# Designing a minibinder for a bdelloid pentatricopeptide repeat protein

The target was a pentatricopeptide repeat-containing protein from Bdelloidea.

Target sequence: MKLLNVNKQFKKTLELFDKYTKNNTKTFSSYIITQALKACTHLGDLERGKTIHRHLISSSTKNDLYVTTSLIHLYMQCHDMASAELLFDTTTKKNVTVYGAMMKGYIKK

Starting binder sequence: SSEEEEEKELKRGFKIAQDAEKLLAEIMAKVANGEVEESEEEREEREELKRLVDEYYALAAALFQ

The predicted pose of the binder on its target:
Amino acid sequence: MKLLNVNKQFKKTLELFDKYTKNNTKTFSSYIITQALKACTHLGDLERGKTIHRHLISSSTKNDLYVTTSLIHLYMQCHDMASAELLFDTTTKKNVTVYGAMMKGYIKK
Amino acid sequence: SSEEEEEKELKRGFKIAQDAEKLLAEIMAKVANGEVEESEEEREEREELKRLVDEYYALAAALFQ
């Protein structure tokens, strides 16, 4: 997935992610999720990003701050400021990268 | 969008920038006291946040002038 994103093959990254998720019944690593979210961000695919976010609710990765940071980048890039702010407000432990993602979003406004 | 929405967004961004500064100050104090060891990646992330906060303040100042 990372190699596909480096080569800017973002649609193929998401196709691989879909096949991987359908063949696996449970959890995904933070790495796999962040690569899929990065592809969504570059494509501007807000709907796919929201679908991935919803699947995280039942996953142990929902509290991973790198996943949170990637989601905020997605929401900000897709101009969904409300979703980014809601996610930020509901995140109980915020680190440097979460704040960084918010600041980048506000700067680009 | 309207001036009211822009003002609310600026206020939210300003508050988040202030909270980010508090986190940075806390981390820097702990590093200076030797309570925390930062990796090179963690230091770069902290420095990037500081640059973003400063950039936001400069942008906000320009909008209020």

All structures and binding changes described here were computational predictions, not experimental observations.

## Along the binder's first helix

The first step, Ala32→Asp, left the binder's predicted affinity about unchanged. Neither alanine nor aspartate held a steady contact with the target from this position, so the added negative charge presumably had nothing to act on. The starting design remained the incumbent, the best design so far and the basis for the next mutation.

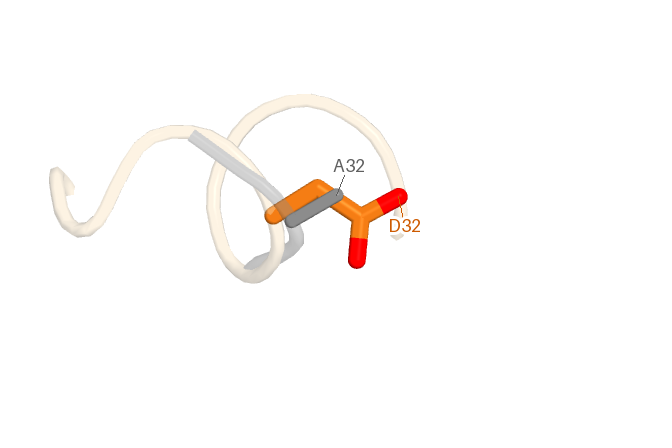
Ala32→Asp, with the old side chain in gray and the new in orange; target residues, blue in other close-ups, are too distant to appear. Throughout, dashed lines are the polar contacts of just the one model drawn; the text counts only contacts that most of the models share.

Against the target, the Asp19→Tyr form was predicted to perform on a par with the incumbent, and it was not kept. Aspartate had rested against target Tyr99, and tyrosine did the same. Two aromatic rings can pair favorably, but the larger side chain found no additional partner here.

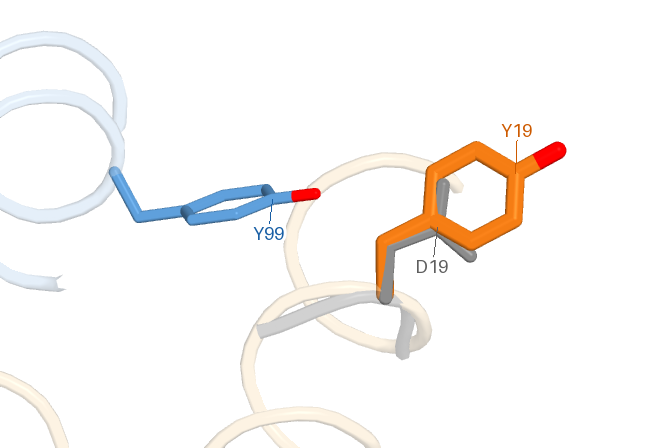
Asp19→Tyr beside target Tyr99.

The modelled interface after Ile27→Leu was about as stable as before, so Ile27 stayed. Both isomers only grazed target Val96, and moving a branch within so marginal a contact probably changed little of the buried surface.

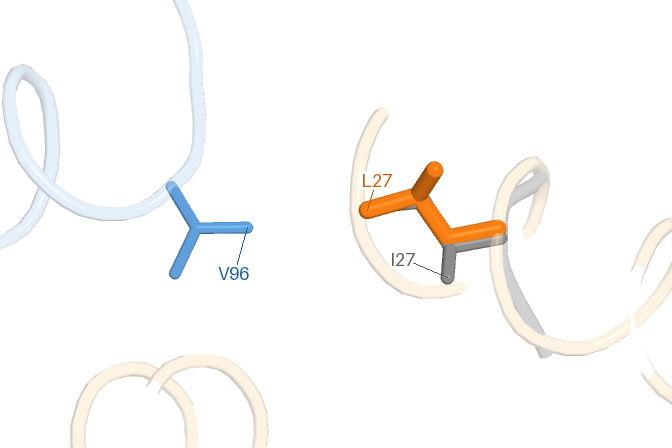
Ile27→Leu near target Val96.

## The second helix, facing target Ile107 and Thr97

Once Glu55→Ile was introduced, the binder was predicted to be neither tighter nor weaker, and the incumbent stood. Either side chain leaned on target Ile107. Isoleucine might seem the better partner for that nonpolar residue, but binder Tyr56 lost its own contact with it, which may have offset any benefit.

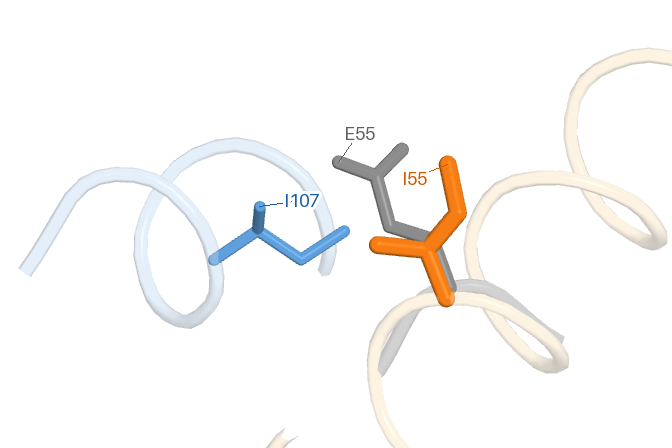
Glu55→Ile beside target Ile107.

Computed binding strength for the Glu45→Asp variant seemed level with the incumbent's, and the mutation was dropped. Aspartate kept the negative charge and, although one methylene shorter, still lay against target Thr97. That contact apparently did not need glutamate's full reach.

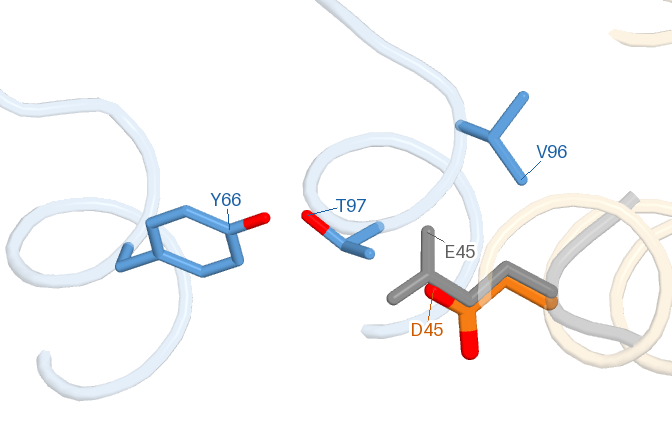
Glu45→Asp with target Tyr66, Val96 and Thr97.

Glu45→Asn was expected to leave complex formation essentially unaffected. The neutral amide met target Thr97 as both acids had, suggesting that charge at this position mattered as little as length. The binder kept Glu45.

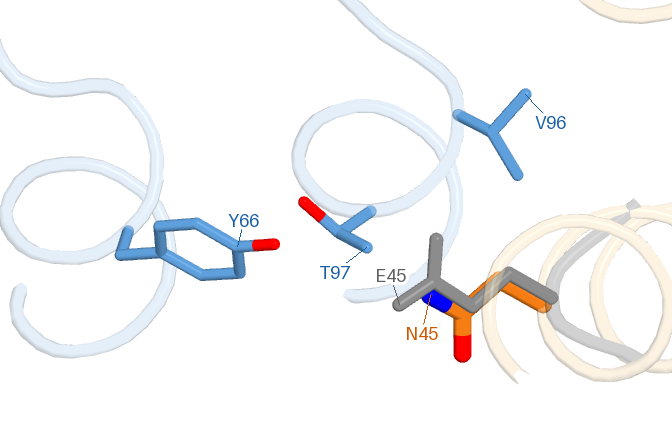
Glu45→Asn with target Tyr66, Val96 and Thr97.

## The nonpolar center and its borders

The next step combined Gly13→Leu and Leu23→Tyr in the first helix, and it lowered predicted affinity sharply. Gly13 had only skimmed target Met103 and Tyr106, whereas leucine pressed on both. Tyr23 kept the old leucine's contacts with target Asn95, Val96 and Tyr99.

Elsewhere, target Met103 gained binder Val53 but lost binder Ala17 and Tyr56, and binder Ile16 parted from target Tyr99. Added bulk may have disturbed the fit of the surrounding residues, although neither mutation could be blamed individually. Both were discarded.

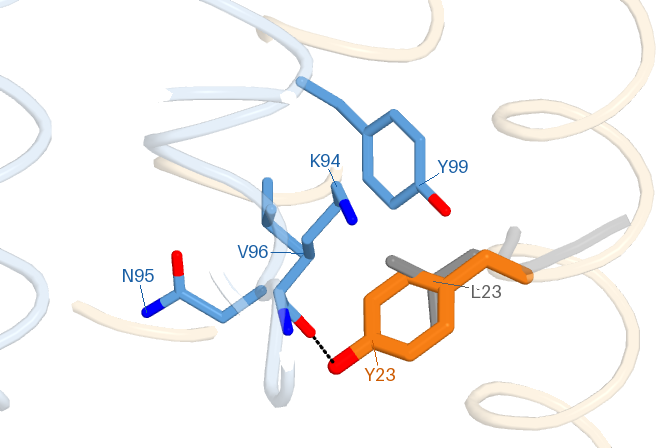
Leu23→Tyr with target Lys94, Asn95, Val96 and Tyr99.

The form carrying Gly13→Val and Glu45→Leu performed worse than the incumbent in the prediction and was set aside. Val13 settled against target Tyr106, while Leu45 preserved the contact with target Thr97. Binder Tyr56 lost target Tyr106, and binder Glu9 gave up its packing with target Lys109 and came near target Glu85, a like charge. Since position 45 had tolerated two other replacements, crowding at 13 was the likelier cause, but the pair could not establish this.

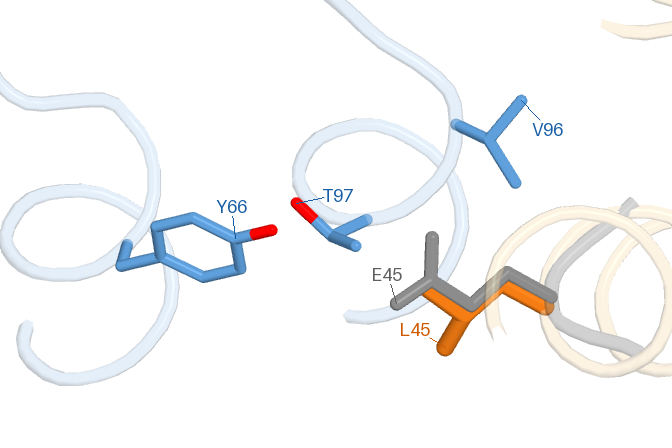
Glu45→Leu with target Tyr66, Val96 and Thr97.

After Glu48→Met in the second helix, the computed interface was plausibly as stable as before. Glutamate had made only glancing contact with target Lys104, and methionine had no lasting partner. The opposite charges had probably contributed little, and the incumbent was retained.

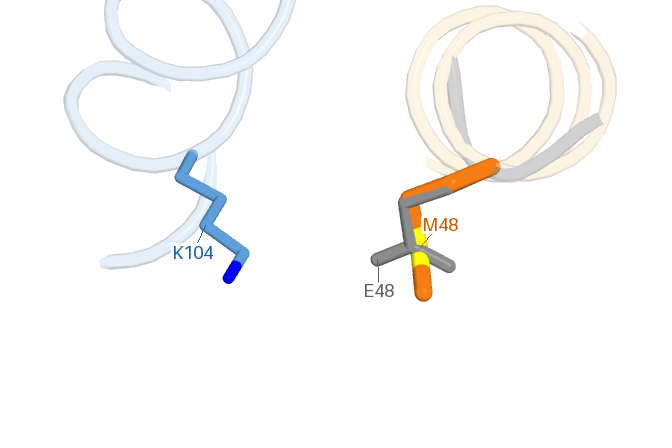
Glu48→Met near target Lys104.

Once Ile16→Trp was introduced, the design became a far weaker binder in the prediction, so the mutation was rejected. From the first helix, Ile16 had nestled among target Phe88, Tyr99, Met102 and Tyr106. The tryptophan variant could not be placed reliably on the target, leaving no new contacts to interpret. A reasonable inference was that the rigid indole was too large for this pocket, however suitable its hydrophobic character.

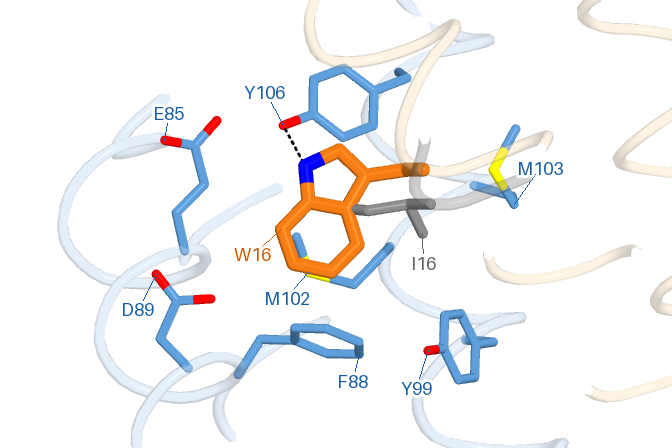
Ile16→Trp among target residues including Phe88, Tyr99, Met102, Met103 and Tyr106.

Predicted binding strength for the Gly13→Phe variant was lower than for the incumbent, and glycine stayed. The ring reached target Met103, Tyr106 and Ile107, and binder Leu52 picked up target Met103. However, binder Tyr56 lost target Tyr106 and Ile107, and binder Leu59 also lost the latter.

This step isolated position 13. A side chain there could make contacts of its own, but apparently at the expense of the second helix. Glycine may have been useful because it left room for the target to approach, a reading consistent with the leucine and valine variants.

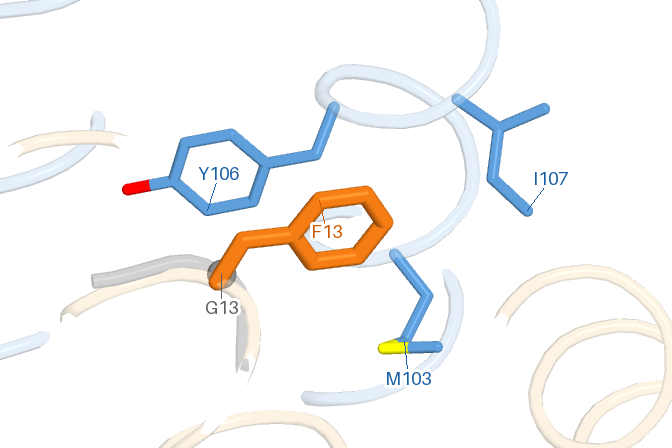
Gly13→Phe with target Met103, Tyr106 and Ile107.

Ala20→Met together with Leu52→Trp was predicted to strongly disfavor complex formation. In the incumbent, Ala20 of the first helix sat against target Tyr99, and Leu52 of the second lay over target Gly100, Lys104 and Ile107. No trustworthy bound arrangement emerged for the variant. Enlarging two residues already in contact could have held the surfaces apart, though their separate effects were unknown. Neither was carried forward.

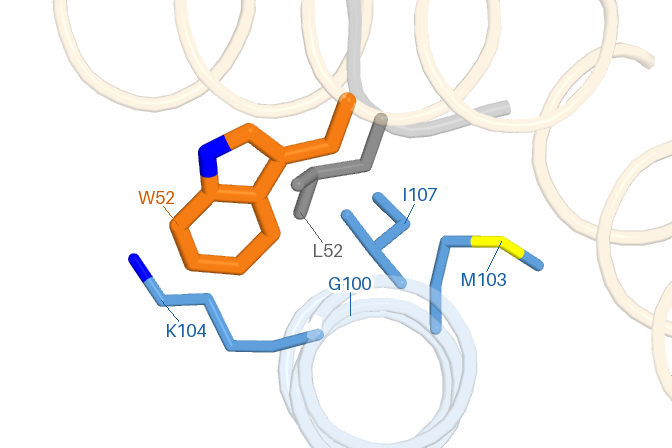
Leu52→Trp with target Gly100, Met103, Lys104 and Ile107.

The effect of Ile16→Met with Leu49→Tyr was a large fall in predicted affinity, and the incumbent remained. Ile16 had occupied the target's aromatic pocket, while Leu49, on the second helix, had touched target Val96 and Tyr99. The new complex was too uncertain for its contacts to explain the result. Methionine's extra length or tyrosine's bulky, hydroxyl-bearing ring might each have spoiled a close fit.

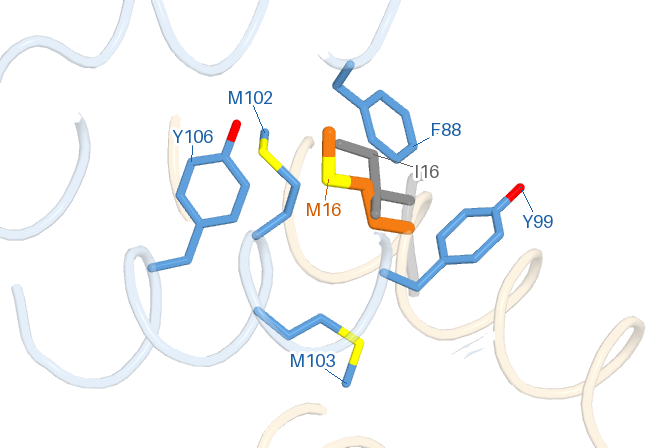
Ile16→Met with target Phe88, Tyr99, Met102, Met103 and Tyr106.

## Around target Tyr106 and Lys109

Against the target, the form with Glu9→Thr and Leu59→Ile was computed to perform about as well as the incumbent, and it was not adopted. In the first helix, Thr9 kept glutamate's contact with target Tyr106 and exchanged target Lys109 for Met81. In the second, Ile59 met target Ile107 as leucine had. An exchange of partners and a conservative swap seemed to amount to little.

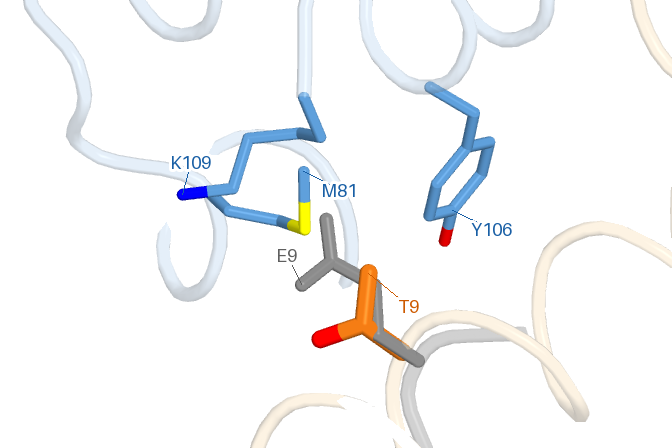
Glu9→Thr with target Met81, Tyr106 and Lys109.

The modelled interface after Glu3→Pro and Ile16→Val was more stable, and this double mutant became the incumbent. Position 3, near the start of the first helix, had no persistent target contact before or after. Val16 retained target Phe88, Tyr99 and Tyr106 and touched target Met103 in place of Met102. Binder Glu9 no longer rested on target Tyr106.

Valine keeps isoleucine's branched, nonpolar character with one carbon fewer, and may have seated more easily in the pocket. Its location made it the more obvious explanation, but neither mutation was tried alone, and proline could have influenced how the helix began.

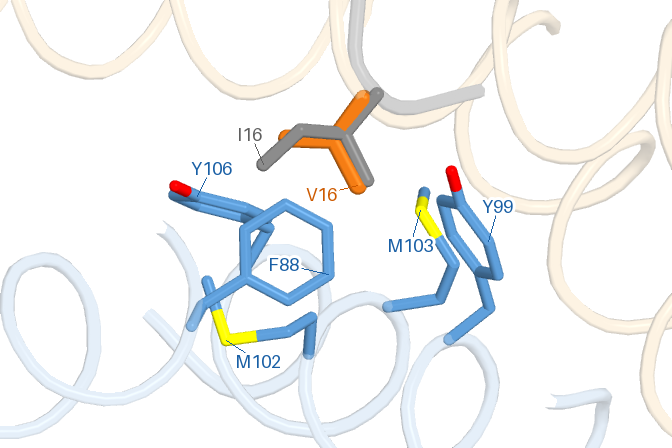
Ile16→Val with target Phe88, Tyr99, Met102, Met103 and Tyr106.

Once Glu9→Tyr and Val16→Tyr were introduced into the new incumbent, it was predicted to bind far more weakly, and both were rejected. Tyr9 lay against target Met81, Tyr106 and Lys109 and hydrogen-bonded to the backbone of target Gly105, but glutamate's salt bridge to that lysine was gone. Tyr16 kept target Phe88 and Tyr106 and regained Met102, while losing Tyr99 and Met103. A large ring at 16 probably fitted poorly, as with tryptophan, although the lost charge pair could also have contributed.

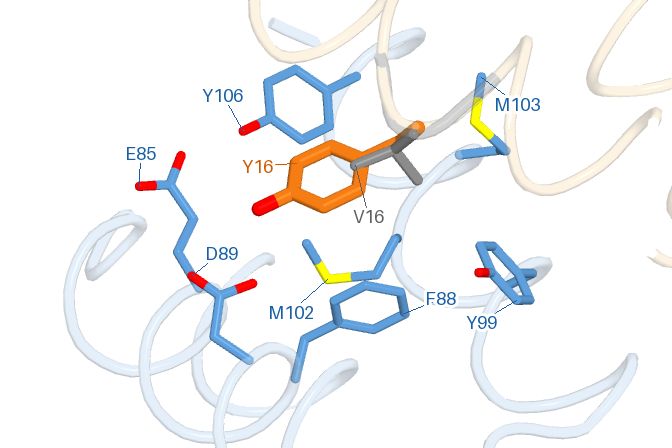
Val16→Tyr among target residues including Phe88, Tyr99, Met102, Met103 and Tyr106.

## The second helix, facing target Met103 and Lys104

Expected binding strength for the Glu48→Asn variant seemed level with the incumbent's, so Glu48 stayed. Asparagine gave up the faint contact with target Lys104 and formed no steady replacement. As with methionine, this pointed to a position that contributed little.

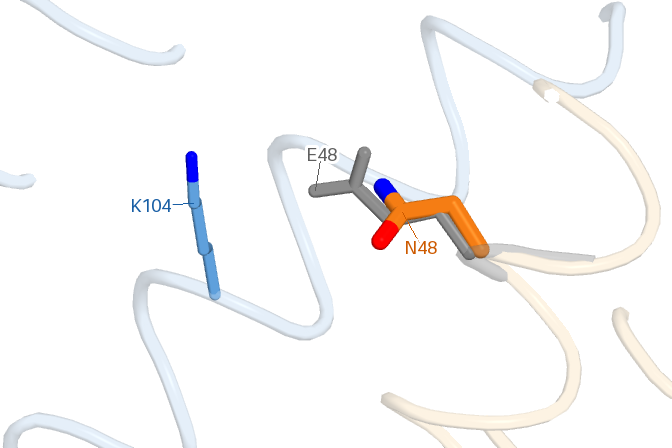
Glu48→Asn near target Lys104.

Tyr56→Asn was predicted to favor complex formation, and it joined Pro3 and Val16 in the incumbent. Tyrosine had lain against target Met103, Tyr106 and Ile107. Asparagine lost the contact with Tyr106, kept the others and formed a hydrogen bond to the backbone of target Met103. Binder Leu52 also gained contact with that methionine.

As a single mutation, it could take the credit. The short amide probably supplied a well-placed donor for a backbone carbonyl, while removing the ring may have let the neighboring leucine settle closer.

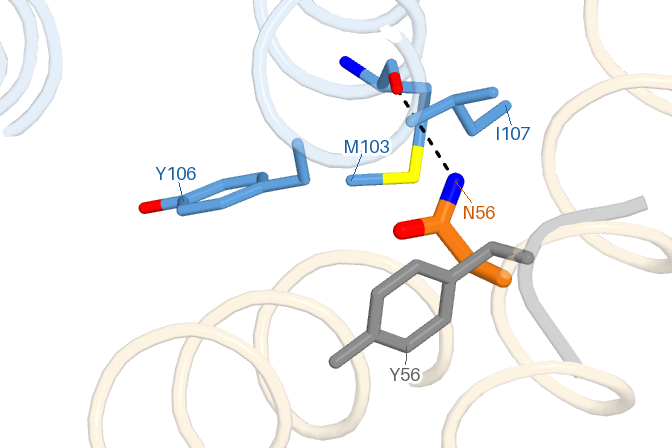
Tyr56→Asn with target Met103, Tyr106 and Ile107.

Glu55→Arg with Tyr57→Leu kept this binder's predicted affinity about the same, and the pair was not retained. Arg55 leaned on target Ile107 as glutamate had, plausibly through the methylene groups that both possess. Position 57 had no steady target partner in either form. Binder Val53 gained contact with target Met103, without evident benefit.

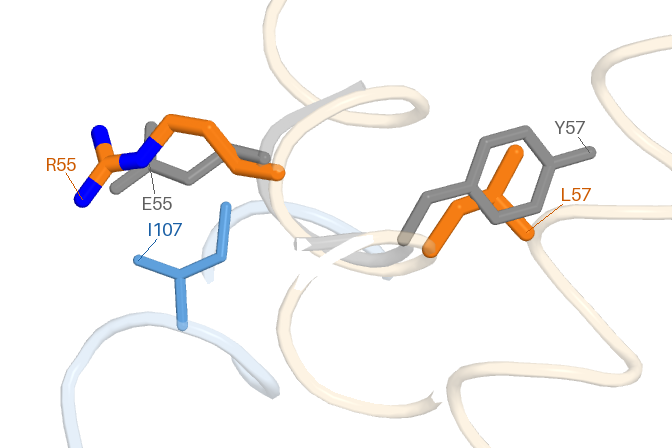
Glu55→Arg and Tyr57→Leu, shown with target Ile107.

## The interface as a whole

The best design carried Glu3→Pro, Ile16→Val and Tyr56→Asn. It was predicted to bind better than the starting design, with moderate confidence in the modelled interface.

Final binder sequence: SSPEEEEKELKRGFKVAQDAEKLLAEIMAKVANGEVEESEEEREEREELKRLVDENYALAAALFQ

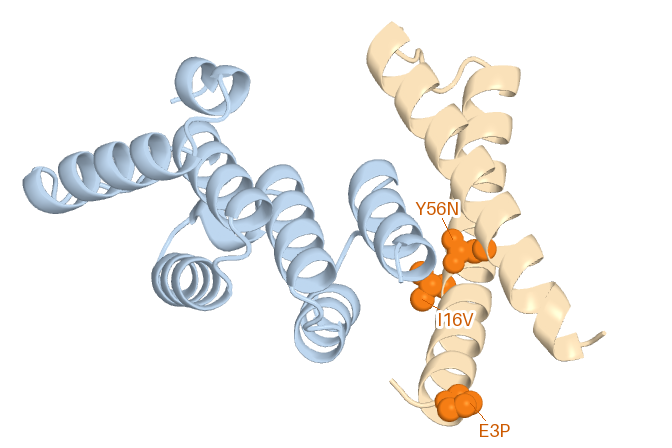
The final complex, with the target in pale blue, the binder in pale orange and side chains that differ from the start as orange spheres.

The predictions favored a binder that met the target's aromatic and aliphatic surface with compact side chains. On the first helix, that meant a small branched residue at 16, valine in the best design, against target Phe88, Tyr99, Met103 and Tyr106, with glycine leaving space at 13. Binder Ala20, Leu23 and Leu49 covered the area around target Val96 and Tyr99, while binder Leu52 and Leu59 extended the packing to target Ile107. At binder position 56, a short amide able to reach the backbone of target Met103 was preferred to tyrosine.

Salt bridges bordered this surface, from binder Arg12 to target Glu85 and Asp89 and from binder Glu9 to target Lys109, though their value was never tested in isolation. Binder positions 19, 27, 32, 45, 48 and 55 accepted the single replacements tried without predicted gain or loss.

What the predictions disfavored was added bulk at the center. Every variant with a side chain at 13, or a longer or aromatic one at 16, fared worse, as did the paired mutations that enlarged 20, 23, 49 or 52. For this target, they favored a close fit across both helices over new contacts made by one large side chain.